# Nanobody mutations at the surface of a sulfur carrier protein

A phenylalanine on a strand near the N terminus marks this site on the molybdopterin synthase sulfur carrier subunit from Alphaproteobacteria. The site also includes neighbouring strands, a helix, a loop and the C-terminal tail. The binder is a nanobody (VHH). All structures and outcomes here are computational predictions, and none is an experimental measurement.

Target sequence: MKLLYFAWVREKIGQTEENLPLPEGVSTVGGLISWLRARSPGHAAAFADPRLIRCAIGQEFAGLDTPLAGAAEVAFFPPVTGG

Starting nanobody: QVQLVESGGGLVQAGGSLRLSCAASGLTSDNYIIAWFRRAPGKEREFVAAILLAIGLRYYADSVKGRFTISRDHAKNTVSLQMNSLRPEDTAVYYCAAVDDDRWDDAGRDDSQDYWGQGTRVTVSA

Co-folded model of the target and the binder:
């Protein structure tokens, strides 16, 4: 599974992307965010407030309850504001 | 440098359709957000639609949701705006704009775009 990071999410984590297997016991976007929060200080900072994070799977927005089953890529980014 | 050139504007009757194109050159990566804005006579520019090039995620102003579709053609380096069910209030000059993703949270603001096209005029008659 490829994780993609954009904008200030990328800056806080210090990576544009990561490749990792779906962690054991993680099945939803919300579960993945909780797992990622513990991965490094940058991840903790990036995912500190889930209201400031948007997620996309397959060119569609994904909420916290969205299943990860079969996802090849999961993108994390800030809200697009001003519109 | 990034350059944006709009085309496809014209006159169309209400209920009709029109397809605008934004030819983008000089994009060094997929890290851009390409947006359409429009300016009606006597009004300020307003956000219409945007596409995040890297993942194909699309955003729409409420006034155009369900009627307009933004899309990208990688082979031609173009971003298109398909406008269906057009109304007289859609009459405006339509502008293509671009911002890189380090300014992502400003992409819907007209004062935050790094690059602008010249605009293409759309007139929707009653």

Numbering is sequential along each chain and follows no antibody scheme. In the starting binder's CDR2, Ala54 rests on target Phe6, Ile55 on target Phe6, Ala75 and Phe77, Leu57 on target Ala56, Glu60, Phe61 and Phe77, and Tyr59 on target Phe61 and Val80. In CDR3, Asp101 forms a salt bridge with target Arg10, while Trp104 and Asp105 engage the tail. Each trial mutates the incumbent, the best design so far, and is compared with it.

## Trial 1

With p.Trp104Phe and p.Asp105Glu, the modelled interface deteriorates. Binder Trp104 originally spans target Phe6, Ala7, Phe77, Pro78 and Val80, and Asp105 hydrogen-bonds through its backbone to target Thr81. The variant cannot be placed reliably, and the effects of the smaller ring and longer acid are not separated.

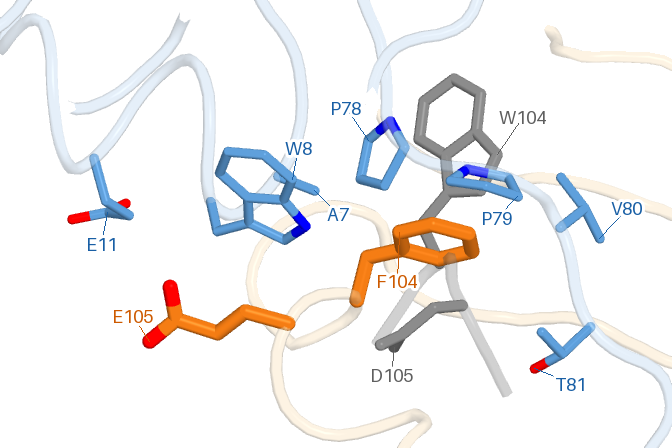
Mutations p.Trp104Phe and p.Asp105Glu near target Pro78, Val80 and Thr81, with old side chains gray, new ones orange and target residues blue. Dashes in these pictures mark polar contacts in a single prediction; only those that persist from model to model count as bonds in the text.

## Trial 2

Under p.Asp105Glu alone, the modelled interface also deteriorates. A pose with a hydrogen bond to target Thr81 gives way to an uncertain one. Charge is conserved, so the extra length may be awkward in this version of CDR3.

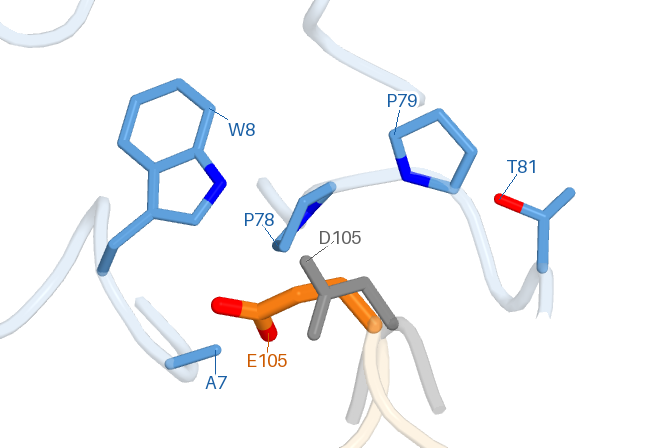
Mutation p.Asp105Glu near target Trp8, Pro78 and Thr81.

## Trial 3

The CDR3 mutations p.Asp100Ser, p.Trp104Phe, p.Gly108Val and p.Arg109Tyr make the modelled interface deteriorate. Binder Asp100 has no stable contact to lose, and Gly108 and Arg109 only graze the target's tail. Losing the broad indole is a plausible cause, but the variant docks too uncertainly to tell.

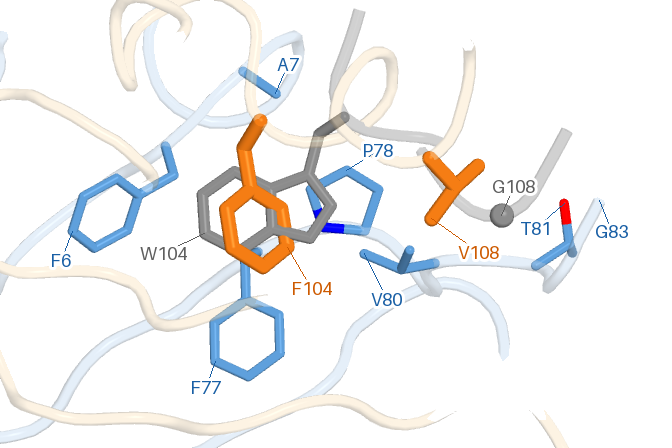
Mutations p.Trp104Phe and p.Gly108Val beside target Phe77, Val80 and Thr81.

## Trial 4

When p.Arg58Pro accompanies p.Asp105Ala, the modelled interface deteriorates. Beforehand, binder Arg58 in CDR2 brushes target Phe61 and binder Asp105 bonds to target Thr81; afterwards, no dependable pose emerges. Alanine retains the backbone atoms that bond needs, so any effect on it is probably indirect.

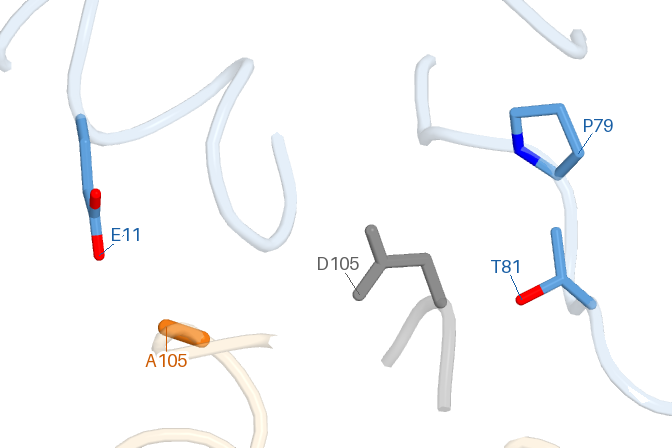
Mutation p.Asp105Ala, overlaid on the incumbent's pose, near target Glu11, Pro79 and Thr81.

## Trial 5

After p.Ile55Leu, p.Gly56Ala, p.Leu57Lys and p.Asp101Phe, the modelled interface deteriorates. Lysine brings a charge to where leucine meets target Phe61 and Phe77, and phenylalanine cannot keep the salt bridge to target Arg10. Either could contribute to the variant's unresolved placement.

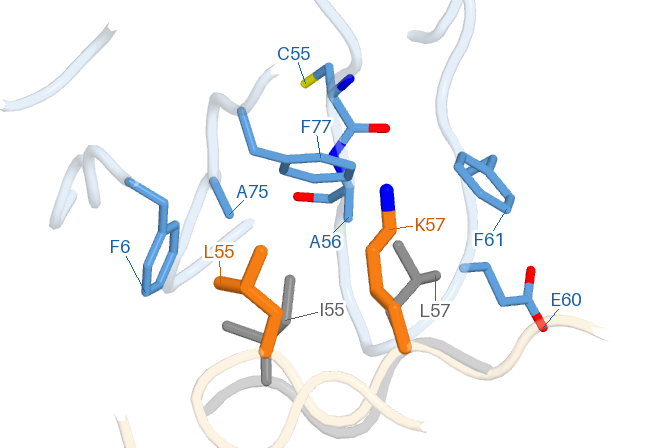
Mutations p.Leu57Lys and p.Ile55Leu, overlaid on the incumbent's pose, near target Phe6, Phe61 and Phe77.

## Trial 6

With p.Ala54Lys, p.Arg58Pro, p.Gly108Ile and p.Arg109Leu, the modelled interface improves, and the variant becomes the incumbent. In CDR2, Lys54 keeps alanine's contact with target Phe6, and Pro58 stays peripheral. In CDR3, glancing contacts become packing: Ile108 meets target Val80, and Leu109 meets Val80 and Gly82. Aliphatic side chains plausibly suit that valine, although no mutation is isolated.

Elsewhere, binder Leu52 gains target Phe6, binder Ile55 loses target Phe77, and binder Trp104 leaves Phe6 while gaining a hydrogen bond to the backbone of target Pro78.

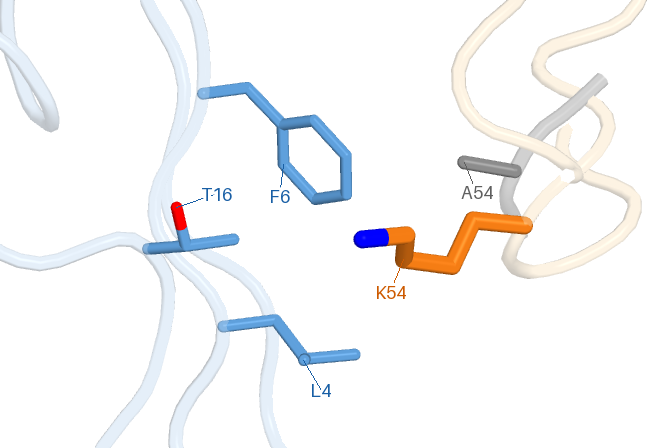
Mutation p.Ala54Lys beside target Leu4, Phe6 and Thr16.

## Trial 7

The reversions p.Lys54Ala and p.Leu109Arg cause the modelled interface to deteriorate sharply. They remove lysine's long hydrocarbon stem from target Phe6 and leucine from target Val80 and Gly82, leaving no credible pose. At least one of the two residues appears important in this incumbent.

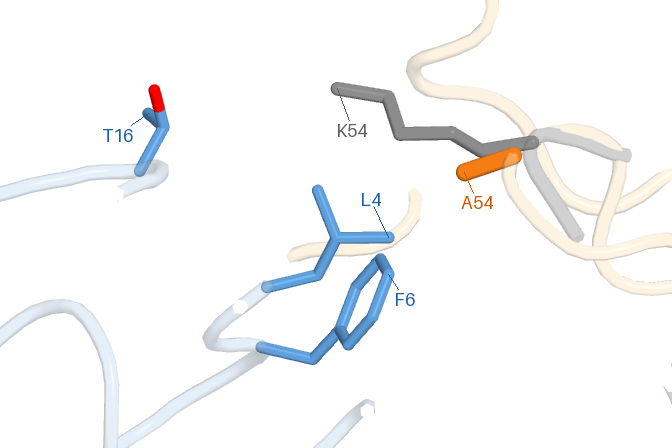
Mutation p.Lys54Ala beside target Leu4, Phe6 and Thr16.

## Trial 8

Under p.Gly56Ser, the modelled interface improves, and the mutation is carried forward. This CDR2 glycine scarcely reaches target Gln59, whereas serine settles against it. A small polar side chain may fill the gap beside the glutamine and also restrain the loop.

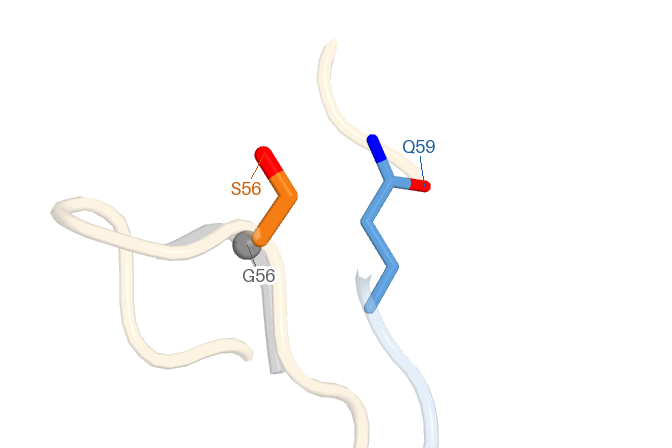
Mutation p.Gly56Ser beside target Gln59.

## Trial 9

The mutation p.Trp104Ile leaves the modelled interface essentially unchanged, so the incumbent stays. Tryptophan lies against target Phe77 and Val80, and isoleucine against Phe77 and Pro78. A smaller hydrophobic group apparently suffices, exchanging one nonpolar contact for another.

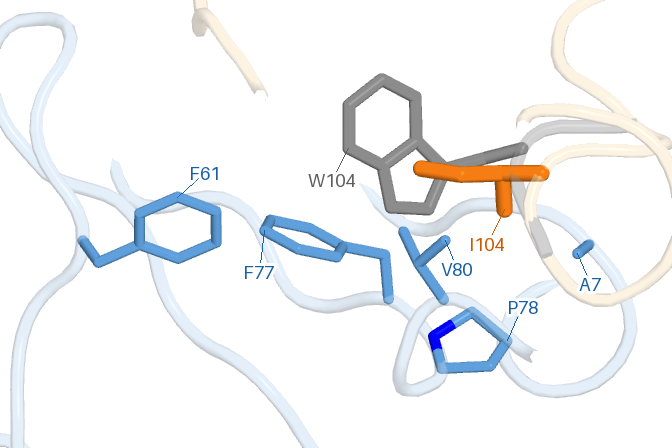
Mutation p.Trp104Ile among target Phe77, Pro78 and Val80.

## Trial 10

When p.Trp104Ile is paired with p.Asp105Glu, the modelled interface improves greatly, and both enter the incumbent. Binder Ile104 again trades target Val80 for Pro78 while keeping Phe77. Binder Asp105 by now only rests on target Pro78; Glu105 keeps that contact and adds backbone hydrogen bonding with target Thr81, including a link between the two main chains. Binder Leu109 loses target Val80.

Comparison with trial 9 credits the gain to glutamate in this setting, although the same mutation is unfavorable in trial 2. The smaller neighbour, or the other mutations adopted since, may let the loop align with the tail.

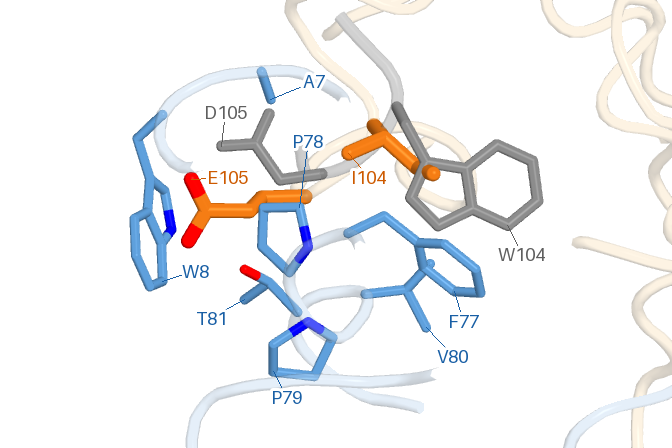
Mutations p.Trp104Ile and p.Asp105Glu along target Phe77, Pro78, Val80 and Thr81.

## Trial 11

After p.Asn31Ser in CDR1 and p.Asp100Ser in CDR3, the modelled interface holds steady, and neither is kept. Both positions lack persistent target contacts before and after, which probably explains their tolerance. Binder Ile104 shifts from target Pro78 to Phe6.

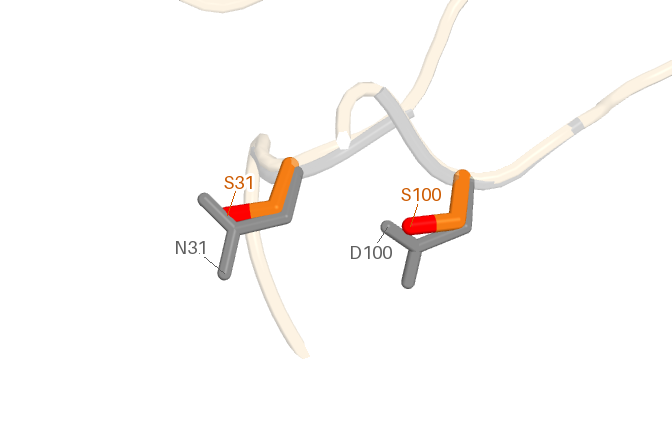
Mutations p.Asn31Ser and p.Asp100Ser, with no target residue near enough to draw.

## Trial 12

Together, p.Ile34Met, p.Asp100Ser, p.Asp106Thr and p.Ile108Thr make the modelled interface deteriorate. Binder positions 34 and 100 still lack stable contacts, and 106 still skims target Thr81. Thr108 retains isoleucine's contact with target Val80 and adds a hydrogen bond to the Thr81 backbone, so the contacts do not explain the decline.

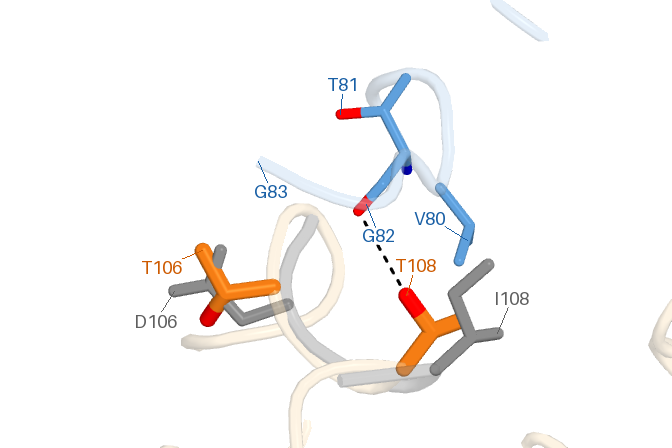
Mutations p.Ile108Thr and p.Asp106Thr near target Val80, Thr81 and Gly82.

## Trial 13

With p.Leu57Arg, p.Pro58Leu, p.Ile104Leu and p.Glu105Arg, the modelled interface deteriorates severely. One arginine replaces the leucine lodged among target Ala56, Gln59, Glu60, Phe61 and Phe77; the other reverses the charge of the residue bonded to target Thr81. Both are plausible liabilities, but no trustworthy pose shows their new contacts.

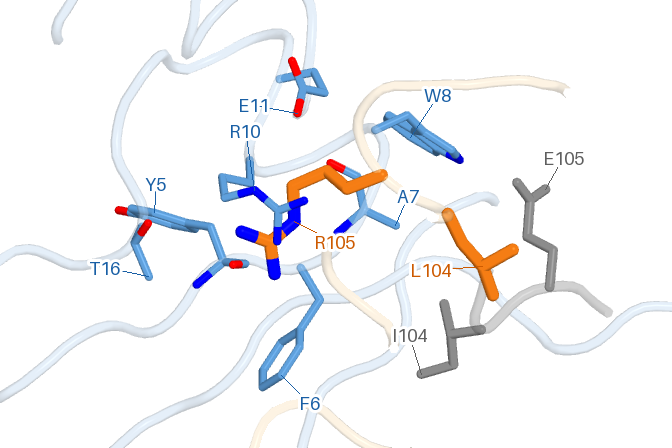
Mutations p.Ile104Leu and p.Glu105Arg, overlaid on the incumbent's pose, near target Phe6, Trp8 and Arg10.

## Trial 14

Under p.Leu52Gly, the modelled interface deteriorates steeply. This CDR2 leucine leans on target Phe6, and without it the nanobody finds no convincing placement. Glycine removes nonpolar surface and may also loosen the loop.

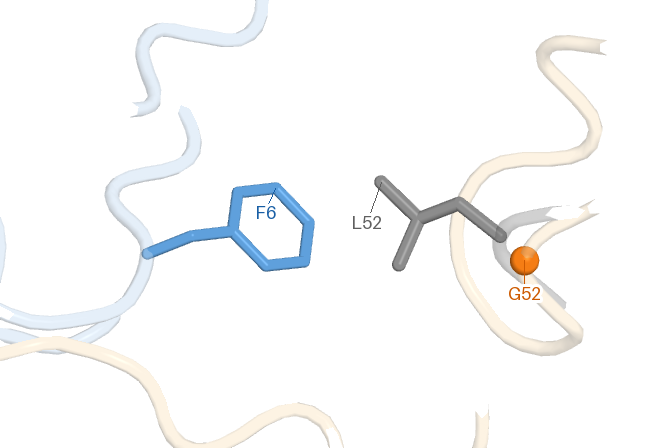
Mutation p.Leu52Gly, overlaid on the incumbent's pose, beside target Phe6.

## Trial 15

Combining p.Ser56Arg and p.Ile108Thr makes the modelled interface deteriorate greatly. The original residues meet target Gln59 and Val80, respectively, while the variant's docking is uncertain. Arginine may be too bulky, and threonine, also present in trial 12, may be too polar for the valine.

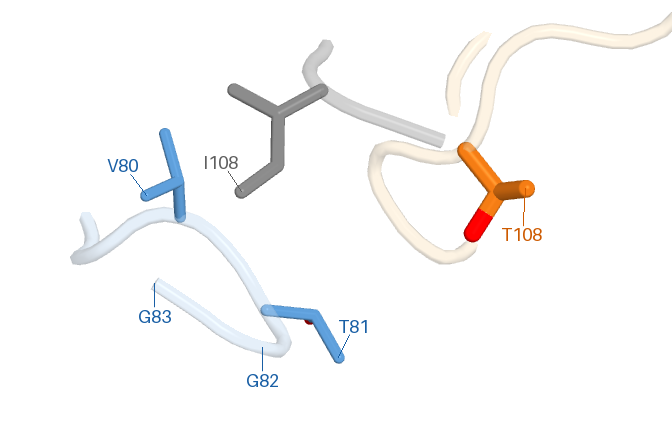
Mutation p.Ile108Thr, overlaid on the incumbent's pose, near target Val80 and Thr81.

## Trial 16

After p.Ser56Tyr and p.Leu57Tyr, the modelled interface deteriorates sharply. Adjacent rings may crowd the space that serine and leucine occupy against target Gln59, Phe61 and Phe77, although the new pose is too doubtful to confirm this.

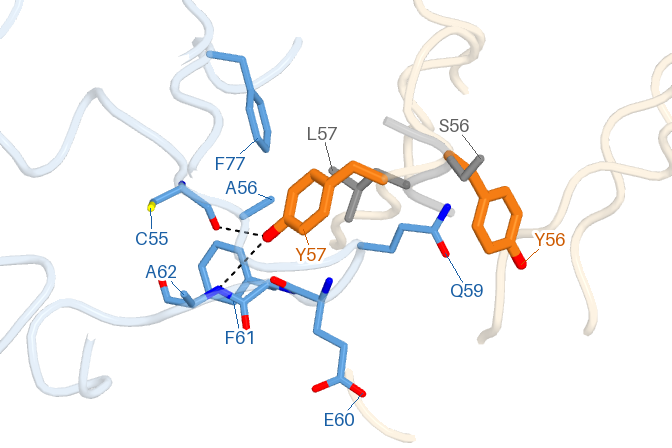
Mutations p.Leu57Tyr and p.Ser56Tyr near target Gln59, Phe61 and Phe77.

## Trial 17

With p.Leu57Ile, p.Pro58Trp, p.Tyr59Val and p.Ile108Glu, the modelled interface deteriorates severely. The set reshapes the leucine beside target Phe77, removes the ring bridging target Phe61 and Val80, and charges another partner of Val80. No reliable pose remains, and the cause cannot be narrowed to one mutation.

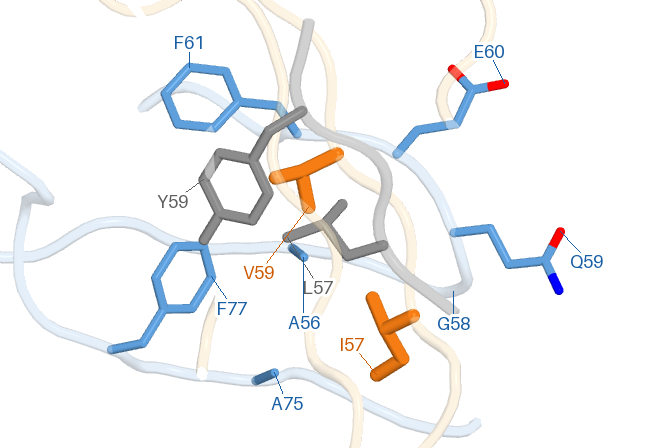
Mutations p.Leu57Ile and p.Tyr59Val near target Ala56, Phe61 and Phe77.

## Trial 18

When p.Asp101Ile joins p.Ile104Trp, the modelled interface deteriorates greatly. In the incumbent, Asp101 lies against target Phe6 and Ile104 against target Phe77 and Pro78; their replacements cannot be placed with confidence. Tryptophan again neighbours binder Glu105, as in trial 2, suggesting a poor pairing, though losing the aspartate may also matter.

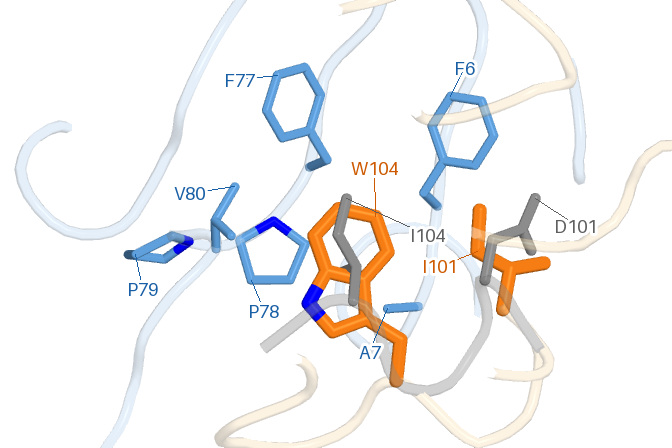
Mutations p.Ile104Trp and p.Asp101Ile near target Phe6, Phe77 and Pro78.

## The design and the site

The best design overall comes from trial 10, and its confidently modelled interface improves greatly on the starting one. It carries p.Ala54Lys, p.Gly56Ser, p.Arg58Pro, p.Trp104Ile, p.Asp105Glu, p.Gly108Ile and p.Arg109Leu.

Final nanobody: QVQLVESGGGLVQAGGSLRLSCAASGLTSDNYIIAWFRRAPGKEREFVAAILLKISLPYYADSVKGRFTISRDHAKNTVSLQMNSLRPEDTAVYYCAAVDDDRIEDAILDDSQDYWGQGTRVTVSA

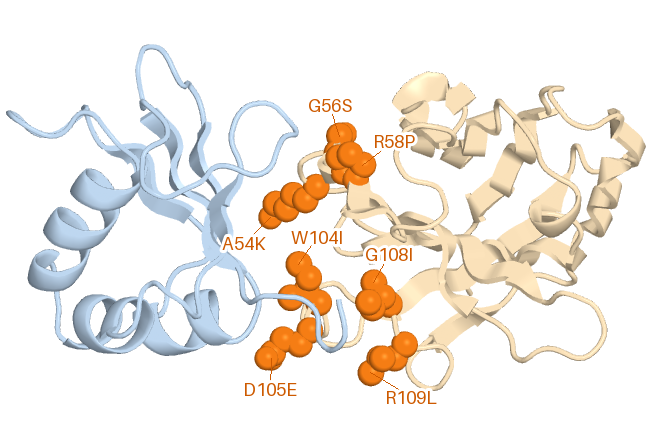
The final complex, with the target pale blue, the binder pale orange and side chains that differ from the start as orange spheres.

The predictions favor a CDR2 that covers the target's phenylalanines with hydrocarbon. Binder Leu52, Lys54 and Ile55 gather on target Phe6, binder Leu57 meets target Phe61 and Phe77, and binder Tyr59 bridges target Phe61 and Val80. A small serine at binder position 56 suits target Gln59.

In CDR3, they favor a compact hydrophobic residue at 104 together with Glu105, whose backbone pairs with target Thr81, and an aliphatic residue at 108 against target Val80. Binder Asp101 adjoins target Phe6, and binder Asp102 now supplies the salt bridge to target Arg10.

The predictions disfavor removing the side chain at binder position 52. Less certainly, because those mutations come in groups, they disfavor bulk at 56, charged or aromatic residues at 57, polar residues at 108, and an aromatic residue at 104 beside Glu105.